# Side-chain swaps in a minibinder against a Corynebacterium Rossmann-like protein

The target was a putative oxidoreductase/dehydrogenase Rossmann-like domain-containing protein from Corynebacterium.

Target sequence: MGTSPVQRICLIGRDRHVADALARTHHELVGTPAEASVIVISLRGDELLDVLPSLEPLVRPGQVVVHTDPRMGAQVLDPLEVRGALCVALAALGDMWCVSAVDELGTTVGTLLASEMGGVSIVVDDSDRPLIGHVAESLDGARDSYAEALRVLREVTGDEDVASRVVREHLELVARQLGV

Starting binder sequence: MSDEDDDEDEELEEEMEEVVREYVPELRDEVREYLERAEPGLDPSEEEIEENVDTMLENIYGFMMGFLERELGDNDPSPEDFEAVIERLRRALQ

Structure prediction before any mutation:
Amino acid sequence: MGTSPVQRICLIGRDRHVADALARTHHELVGTPAEASVIVISLRGDELLDVLPSLEPLVRPGQVVVHTDPRMGAQVLDPLEVRGALCVALAALGDMWCVSAVDELGTTVGTLLASEMGGVSIVVDDSDRPLIGHVAESLDGARDSYAEALRVLREVTGDEDVASRVVREHLELVARQLGV
Amino acid sequence: MSDEDDDEDEELEEEMEEVVREYVPELRDEVREYLERAEPGLDPSEEEIEENVDTMLENIYGFMMGFLERELGDNDPSPEDFEAVIERLRRALQ
């Protein structure tokens, strides 16, 4: 207890970005929810909602349960909250995390965990998660557009350095045009 | 085994633990209120409530220690750096 900053985390789902972020924390991954102090559900949409009934009997009072679907709030975890879990929603915005919860204690814990996972980008009301989902989709779309431009430039020029320079210069121009 | 490293690590860790323990009484009340709201129909015994509070507090304690270890543990902080990190922890707890 006195020298143990390590949490025992049960990771459900195989989202690589979430797994990589948890690896930054040096927390221990364990194989079952019952052995964990924190359960991280890296599933989205119907997969997230579909796993909750199987988790309900496994959750104990005092555990922290986190999901990483950017479109949903911590409120979707209410079936686990009534079992005494503290519920948090995280959303990746790049390497940093948006934090949402239904109460102050969840926001506090979510903020501390996100800080270890790469940093907190913003804290939002749980009801604003659909807007965060929209932001995440928009940023992914922009990245995908640049990735396609880079692929075509590589094909046209046959020169990786030229292709990379063109895209980098355009990104720098866009940043100036947006005032960022 | 390094004599310098063991002594310095132990002293810093103790200081971090003292800071975290300062928040425990206030957090204990918040955690108890949270658990009483979250389980309105379960009617747990007083012993069950205390065990659940202790469990959640251990989780939160671990998160606070993890934050401090990440911010301070490898850098041999100055008193000013230490205070700046503690202030960031206070903001995270609000």

All structures and changes in binding described here were predicted by computation, and none was measured.

## The binder's connecting loop and flanking helices

Trial 1 applied Glu17His/Glu39Phe/Leu42Trp to the starting binder, the initial baseline. Glu39, in the loop after helix 1, grazed target Pro61 and Val82, while Glu17 in helix 1 and Leu42 in the loop had no stable target contact. Predicted affinity was far lower. The variant could not be placed reliably on the target; the aromatic rings may have crowded the loop, but no single swap could be blamed.

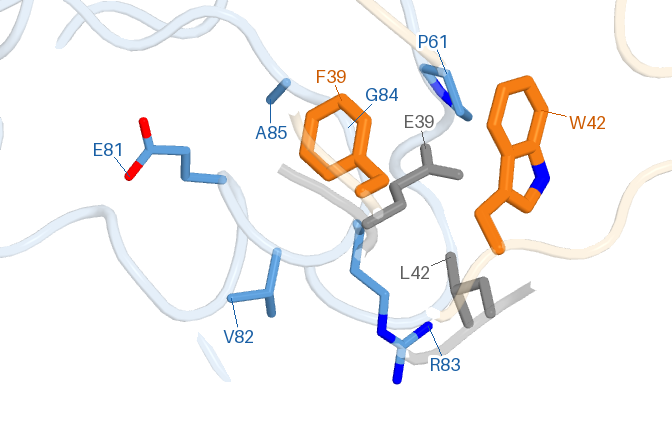
Glu39Phe/Leu42Trp near target Pro61, Val82 and Arg83, with old side chains in gray, new ones in orange and target residues in blue. Only one of the repeated predictions is pictured each time, with dashes for its possible hydrogen bonds; the description keeps to bonds found in a majority of the models.

Trial 2 made Tyr61Ile in helix 2, where the tyrosine had no persistent contact with the target. Computed binding went up, and the swap entered the baseline. Isoleucine also lacked a lasting partner, so the contacts did not explain the gain.

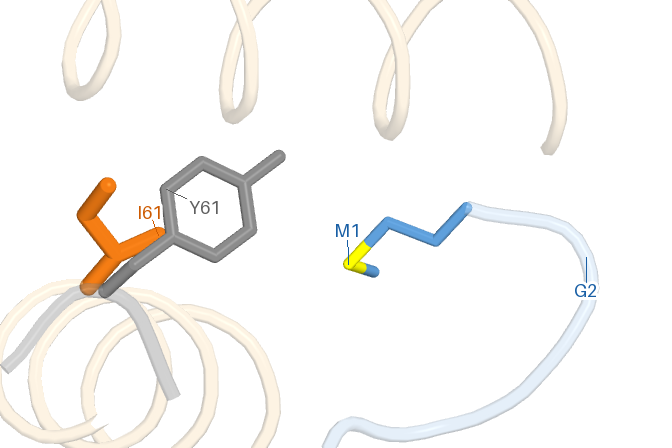
Tyr61Ile, shown with target Met1 and Gly2.

In trial 3, Ala38Arg replaced a helix 1 residue that lightly brushed target Glu81, Val82 and Gly84. The predicted loss was large. No dependable binding arrangement emerged, possibly because a long, charged side chain did not fit where a methyl group had sat.

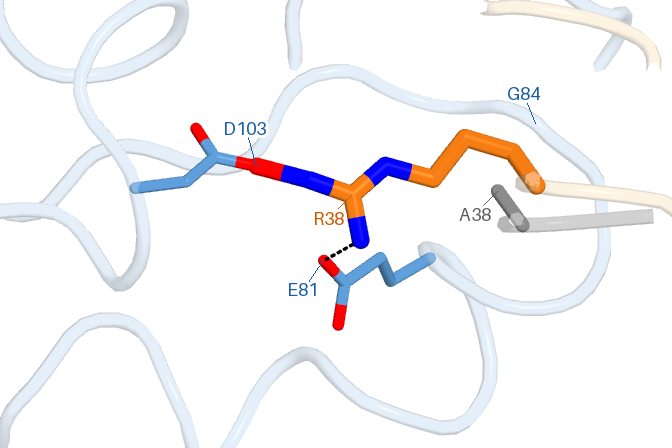
Ala38Arg beside target Glu81, Gly84 and Asp103.

Trial 4 tested Leu42Gln in the loop, where the leucine now skimmed target Val82 and Arg83. The variant was expected to be a weaker binder and was dropped. Glutamine made no stable contact, and binder Asn59 lost its backbone hydrogen bond to target Gln7, although binder Met65 reached target Ser4. Even a marginal nonpolar contact may have helped to seat the loop.

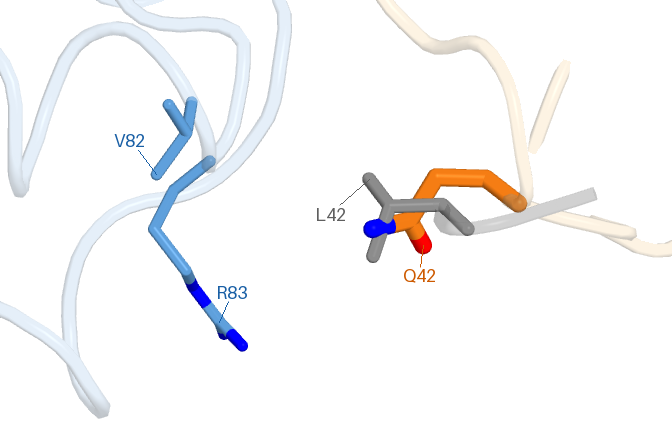
Leu42Gln with target Val82 and Arg83.

## The loop and the target's N-terminal segment

Trial 5 combined Glu39Ala/Gly62Val/Glu69His. Glu39 had grazed target Pro61; on helix 2, Gly62 had brushed target Pro5 and Gln7, and Glu69 had hydrogen-bonded to target Ser4. Predicted affinity was higher, and all three swaps were carried forward.

The binder shifted, setting Ala39 against target Val82, Val62 against target Pro5 and Gln7, and His69 against target Ser4. Binder Tyr34 traded its hydrogen bond to the target Ala85 backbone for one to Asp103, and binder Ala92 met target Glu104 and Leu105. Added nonpolar packing plausibly contributed, but the swaps' effects could not be separated.

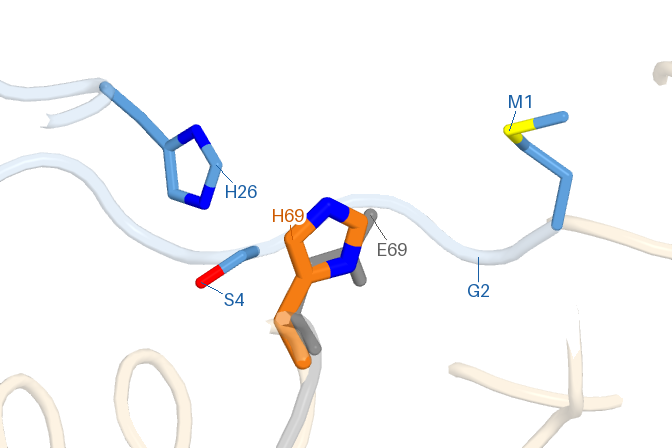
Glu69His with target Met1, Gly2, Ser4 and His26.

Trial 6, Ala39Ile, enlarged the loop residue that rested on target Val82. Computed binding went down, so alanine stayed. Isoleucine lay against target Pro61 and Gly84 instead, and binder Leu42 lost its packing with target Arg83. The branched side chain probably displaced the loop, suggesting that a small residue suited this spot.

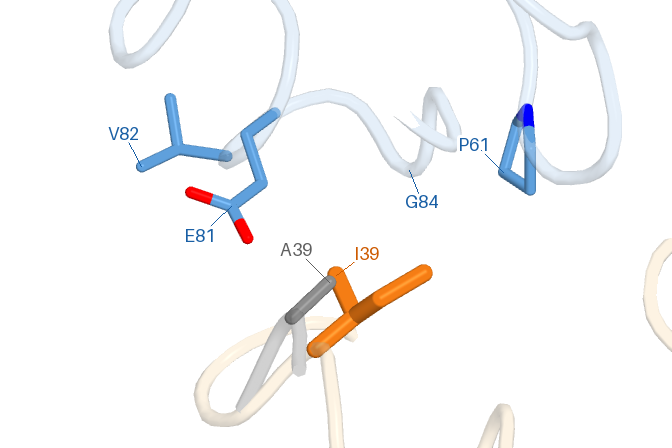
Ala39Ile among target Pro61, Glu81, Val82 and Gly84.

In trial 7, Met65Ala shortened a helix 2 side chain that lay against target Pro5. The swap was expected to hurt and was not kept. Alanine had no lasting target contact, and binder His69 parted from target Ser4. Methionine's reach may have helped hold the target's N-terminal segment alongside the helix.

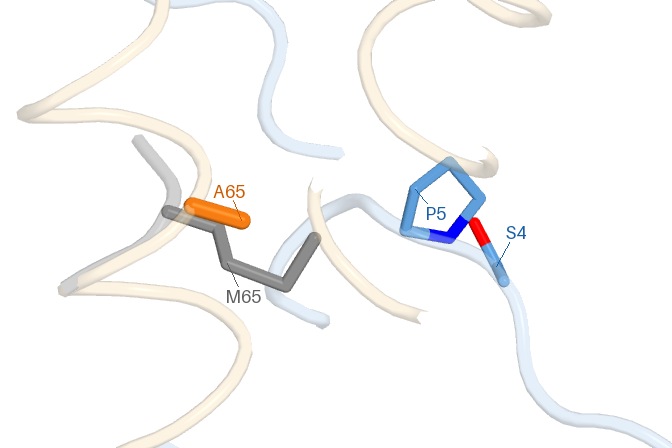
Met65Ala near target Ser4 and Pro5.

## Around target Gly62, Gln7 and Asp103

Trial 8 introduced Met56Leu in helix 2, where methionine contacted target Gly62. The result was a predicted gain, and this design became the baseline. Leucine kept the same partner, while binder Thr55, Glu58 and Asn59 gained packing with target Gln63, Gln7 and Val64, respectively. Some contacts lapsed, including the Asn59 backbone hydrogen bond to target Gln7. The less flexible leucine may have let this stretch of helix settle more snugly.

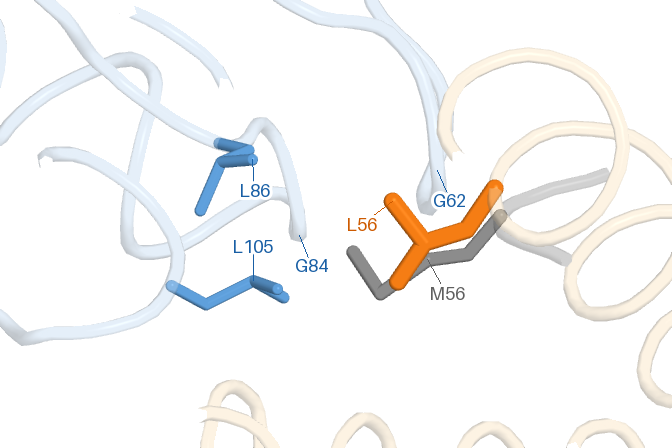
Met56Leu with target Gly62, Gly84, Leu86 and Leu105.

Trial 9 made Leu35His in helix 1, at a leucine in glancing contact with target Pro61, Gly62 and Gly84. Computed binding fell sharply, and leucine was retained. The variant had no reliable placement from which to read contacts. A polar ring may have been poorly accommodated against proline and glycines, which offer no side-chain hydrogen-bonding partners.

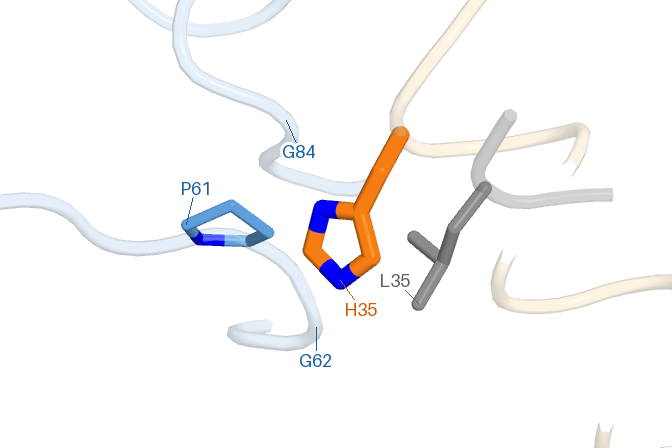
Leu35His near target Pro61, Gly62 and Gly84, with the variant superimposed on the earlier design's pose.

In trial 10, Glu58Gln removed the charge from a helix 2 residue that leaned on target Gln7. Predicted affinity was essentially unchanged, and the baseline stood. Glutamine preserved the packing and added a hydrogen bond to the same residue. That bond perhaps did little more than replace bonds to water.

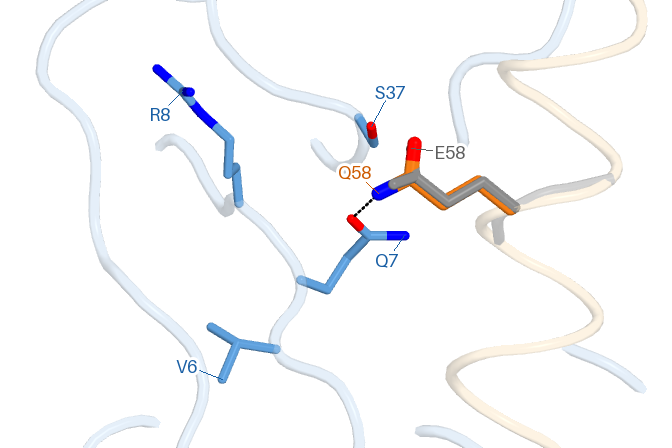
Glu58Gln with target Val6, Gln7, Arg8 and Ser37.

Trial 11 combined Val19Leu/Tyr34Arg/Leu42Gln. In helix 1, Val19 had no stable target contact, whereas Tyr34 hydrogen-bonded to target Asp103 and rested on Leu105. Binder Leu42 skimmed target Pro61, Val82 and Arg83. This design was expected to be a much weaker binder and was set aside.

Arg34 formed salt bridges with target Glu81 and Asp103, bonded to the Ala85 backbone and contacted Leu86 and Leu105. Binder Leu19 and Gln42 had no lasting partners, and the helix 2 packing gained in trial 8 disappeared. The new charge pairs may have come at that helix's expense, but Leu42Gln had already produced a predicted loss alone, leaving arginine's share uncertain.

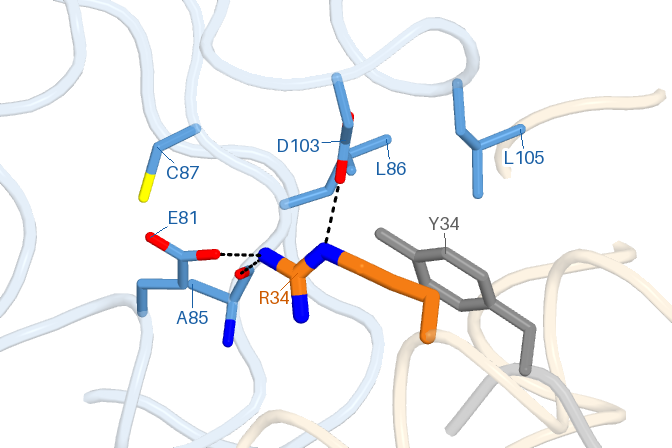
Tyr34Arg among target Glu81, Ala85, Leu86, Asp103 and Leu105.

## Helix 2 and the surface around target Val38

Trial 12 tested Phe63Ser, at a ring nestled among target His27, Val38, Val109, Leu112 and Leu113. Predicted affinity was much lower, and phenylalanine stayed. Of those partners, serine reached only Leu112. New hydrogen bonds from binder Thr55 to target Arg60 and from binder Asn59 to target Ser37 apparently could not make up for uncovering this largely hydrophobic patch.

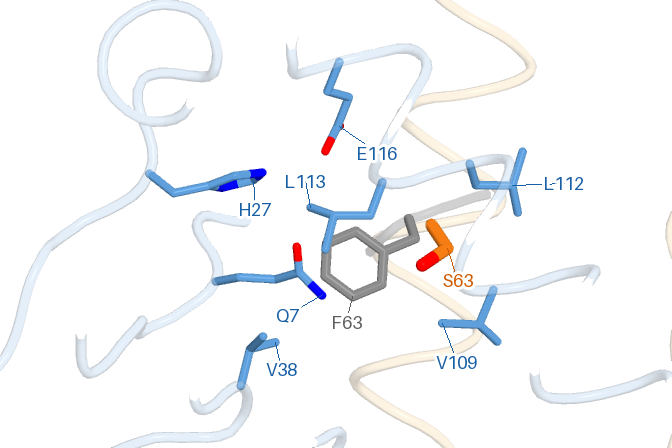
Phe63Ser with target His27, Val38, Val109, Leu112 and Leu113.

Trial 13 applied Leu56Val/Phe63His/Arg70Gln. Leu56 touched target Gly62, Phe63 covered the same patch, and Arg70 hydrogen-bonded to the target Ser115 backbone while lying against Glu116. A large predicted loss followed, and none of the swaps was kept.

In the shifted complex, Val56 still met target Gly62, but His63 contacted only target Val109 and Gln70 merely grazed target Ser115. As with serine, a more polar residue at position 63 probably served the patch poorly, though the other swaps may also have contributed.

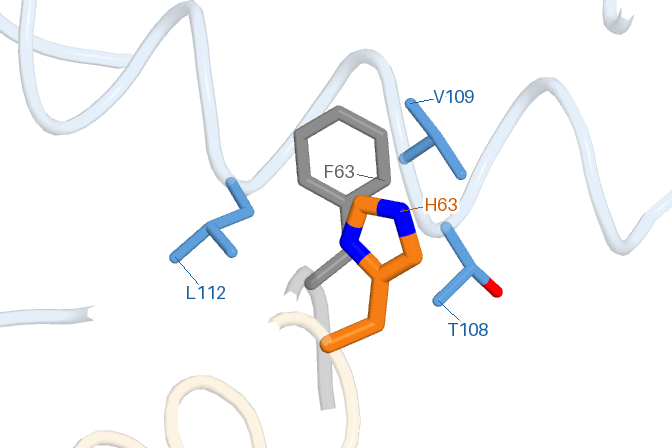
Phe63His near target Thr108, Val109 and Leu112, with the old binder superimposed on the new pose.

In trial 14, Thr55Asp changed a residue that sat against target Gly62 and Gln63. Computed binding went down, leaving the baseline as it was. Aspartate only brushed target Arg60, Pro61 and Gly62, while binder Asn59 and Phe63 lost packing with target Val64 and His27, respectively. Threonine's methyl group likely suited this surface better than a carboxylate, which is costly to strip of water.

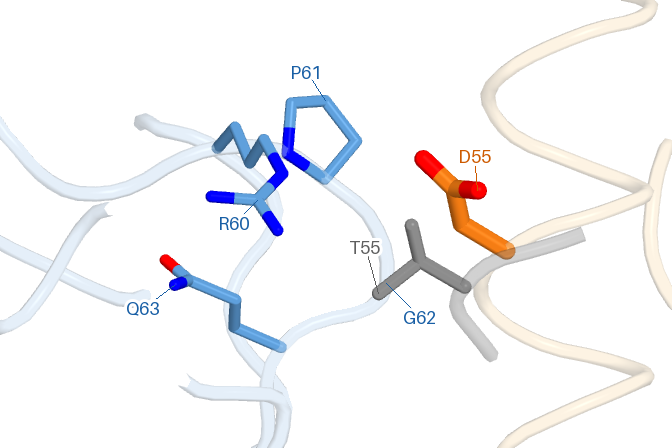
Thr55Asp beside target Arg60, Pro61, Gly62 and Gln63.

Trial 15 made Asn59Val. The asparagine hydrogen-bonded to target Gln7 and the backbones of Ser37 and Gly62, and also lay against target Ser37 and Val64. The swap was expected to help and joined the baseline.

Valine gave up those hydrogen bonds and fitted against target Ser37, Val38 and Val64. Binder Leu35 closed onto target Pro61 and Gly62, and binder Thr55 reached target Ser37, although binder Glu58 left target Gln7. A compact nonpolar side chain probably matched the target's valines better than an amide, extending the hydrophobic contact made by binder Phe63 one helical turn away.

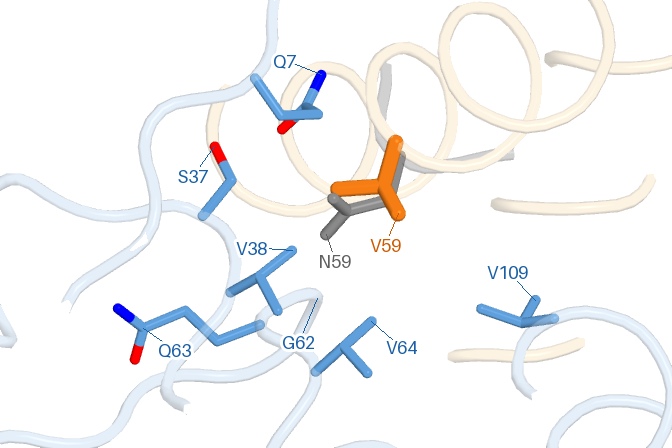
Asn59Val among target Gln7, Ser37, Val38, Gly62 and Val64.

## The whole interface

The best design carried Glu39Ala/Met56Leu/Asn59Val/Tyr61Ile/Gly62Val/Glu69His. Its predicted affinity was far higher than that of the starting binder, and its interface was modelled with confidence.

Final binder sequence: MSDEDDDEDEELEEEMEEVVREYVPELRDEVREYLERAAPGLDPSEEEIEENVDTLLEVIIVFMMGFLHRELGDNDPSPEDFEAVIERLRRALQ

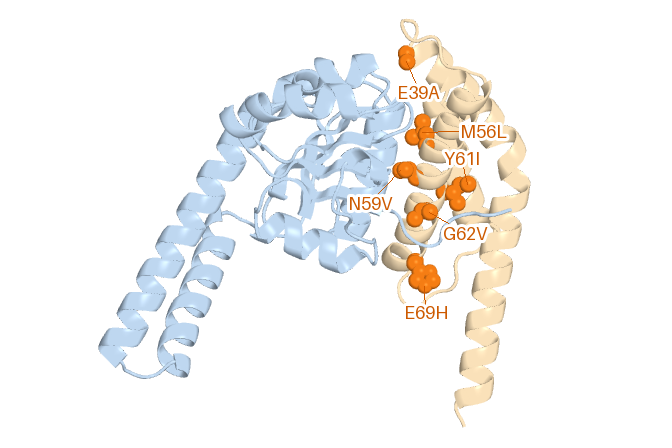
The final complex, with the target in pale blue, the binder in pale orange and side chains that differ from the start as orange spheres.

The predictions favored a largely nonpolar face on binder helix 2. At its center were a large hydrophobic ring at position 63, covering target Val38, Val109, Leu112 and Leu113, and valine at 59, against target Ser37, Val38 and Val64. Threonine at 55 and leucine at 56 suited the target's Gly62 loop. Binder Val62 lay along the target's N-terminal segment, though its benefit was never isolated, and methionine was preferred to alanine at 65.

Around this core, the predictions favored leucines at binder positions 35 and 42, near target Pro61, and small residues at 38 and 39. Binder Tyr34 joined packing on target Leu86 and Leu105 with a hydrogen bond to Asp103, binder Arg70 bonded to the target Arg24 backbone, and helix 3 rested on target Glu104, Leu105 and Thr108; none of these was tested alone.

The predictions argued against bulk at binder positions 38 and 39, polar replacements at 35, 42 and 63, and a negative charge at 55. Added hydrogen bonds or salt bridges brought no predicted gain in the designs that obtained them while losing packing along helix 2.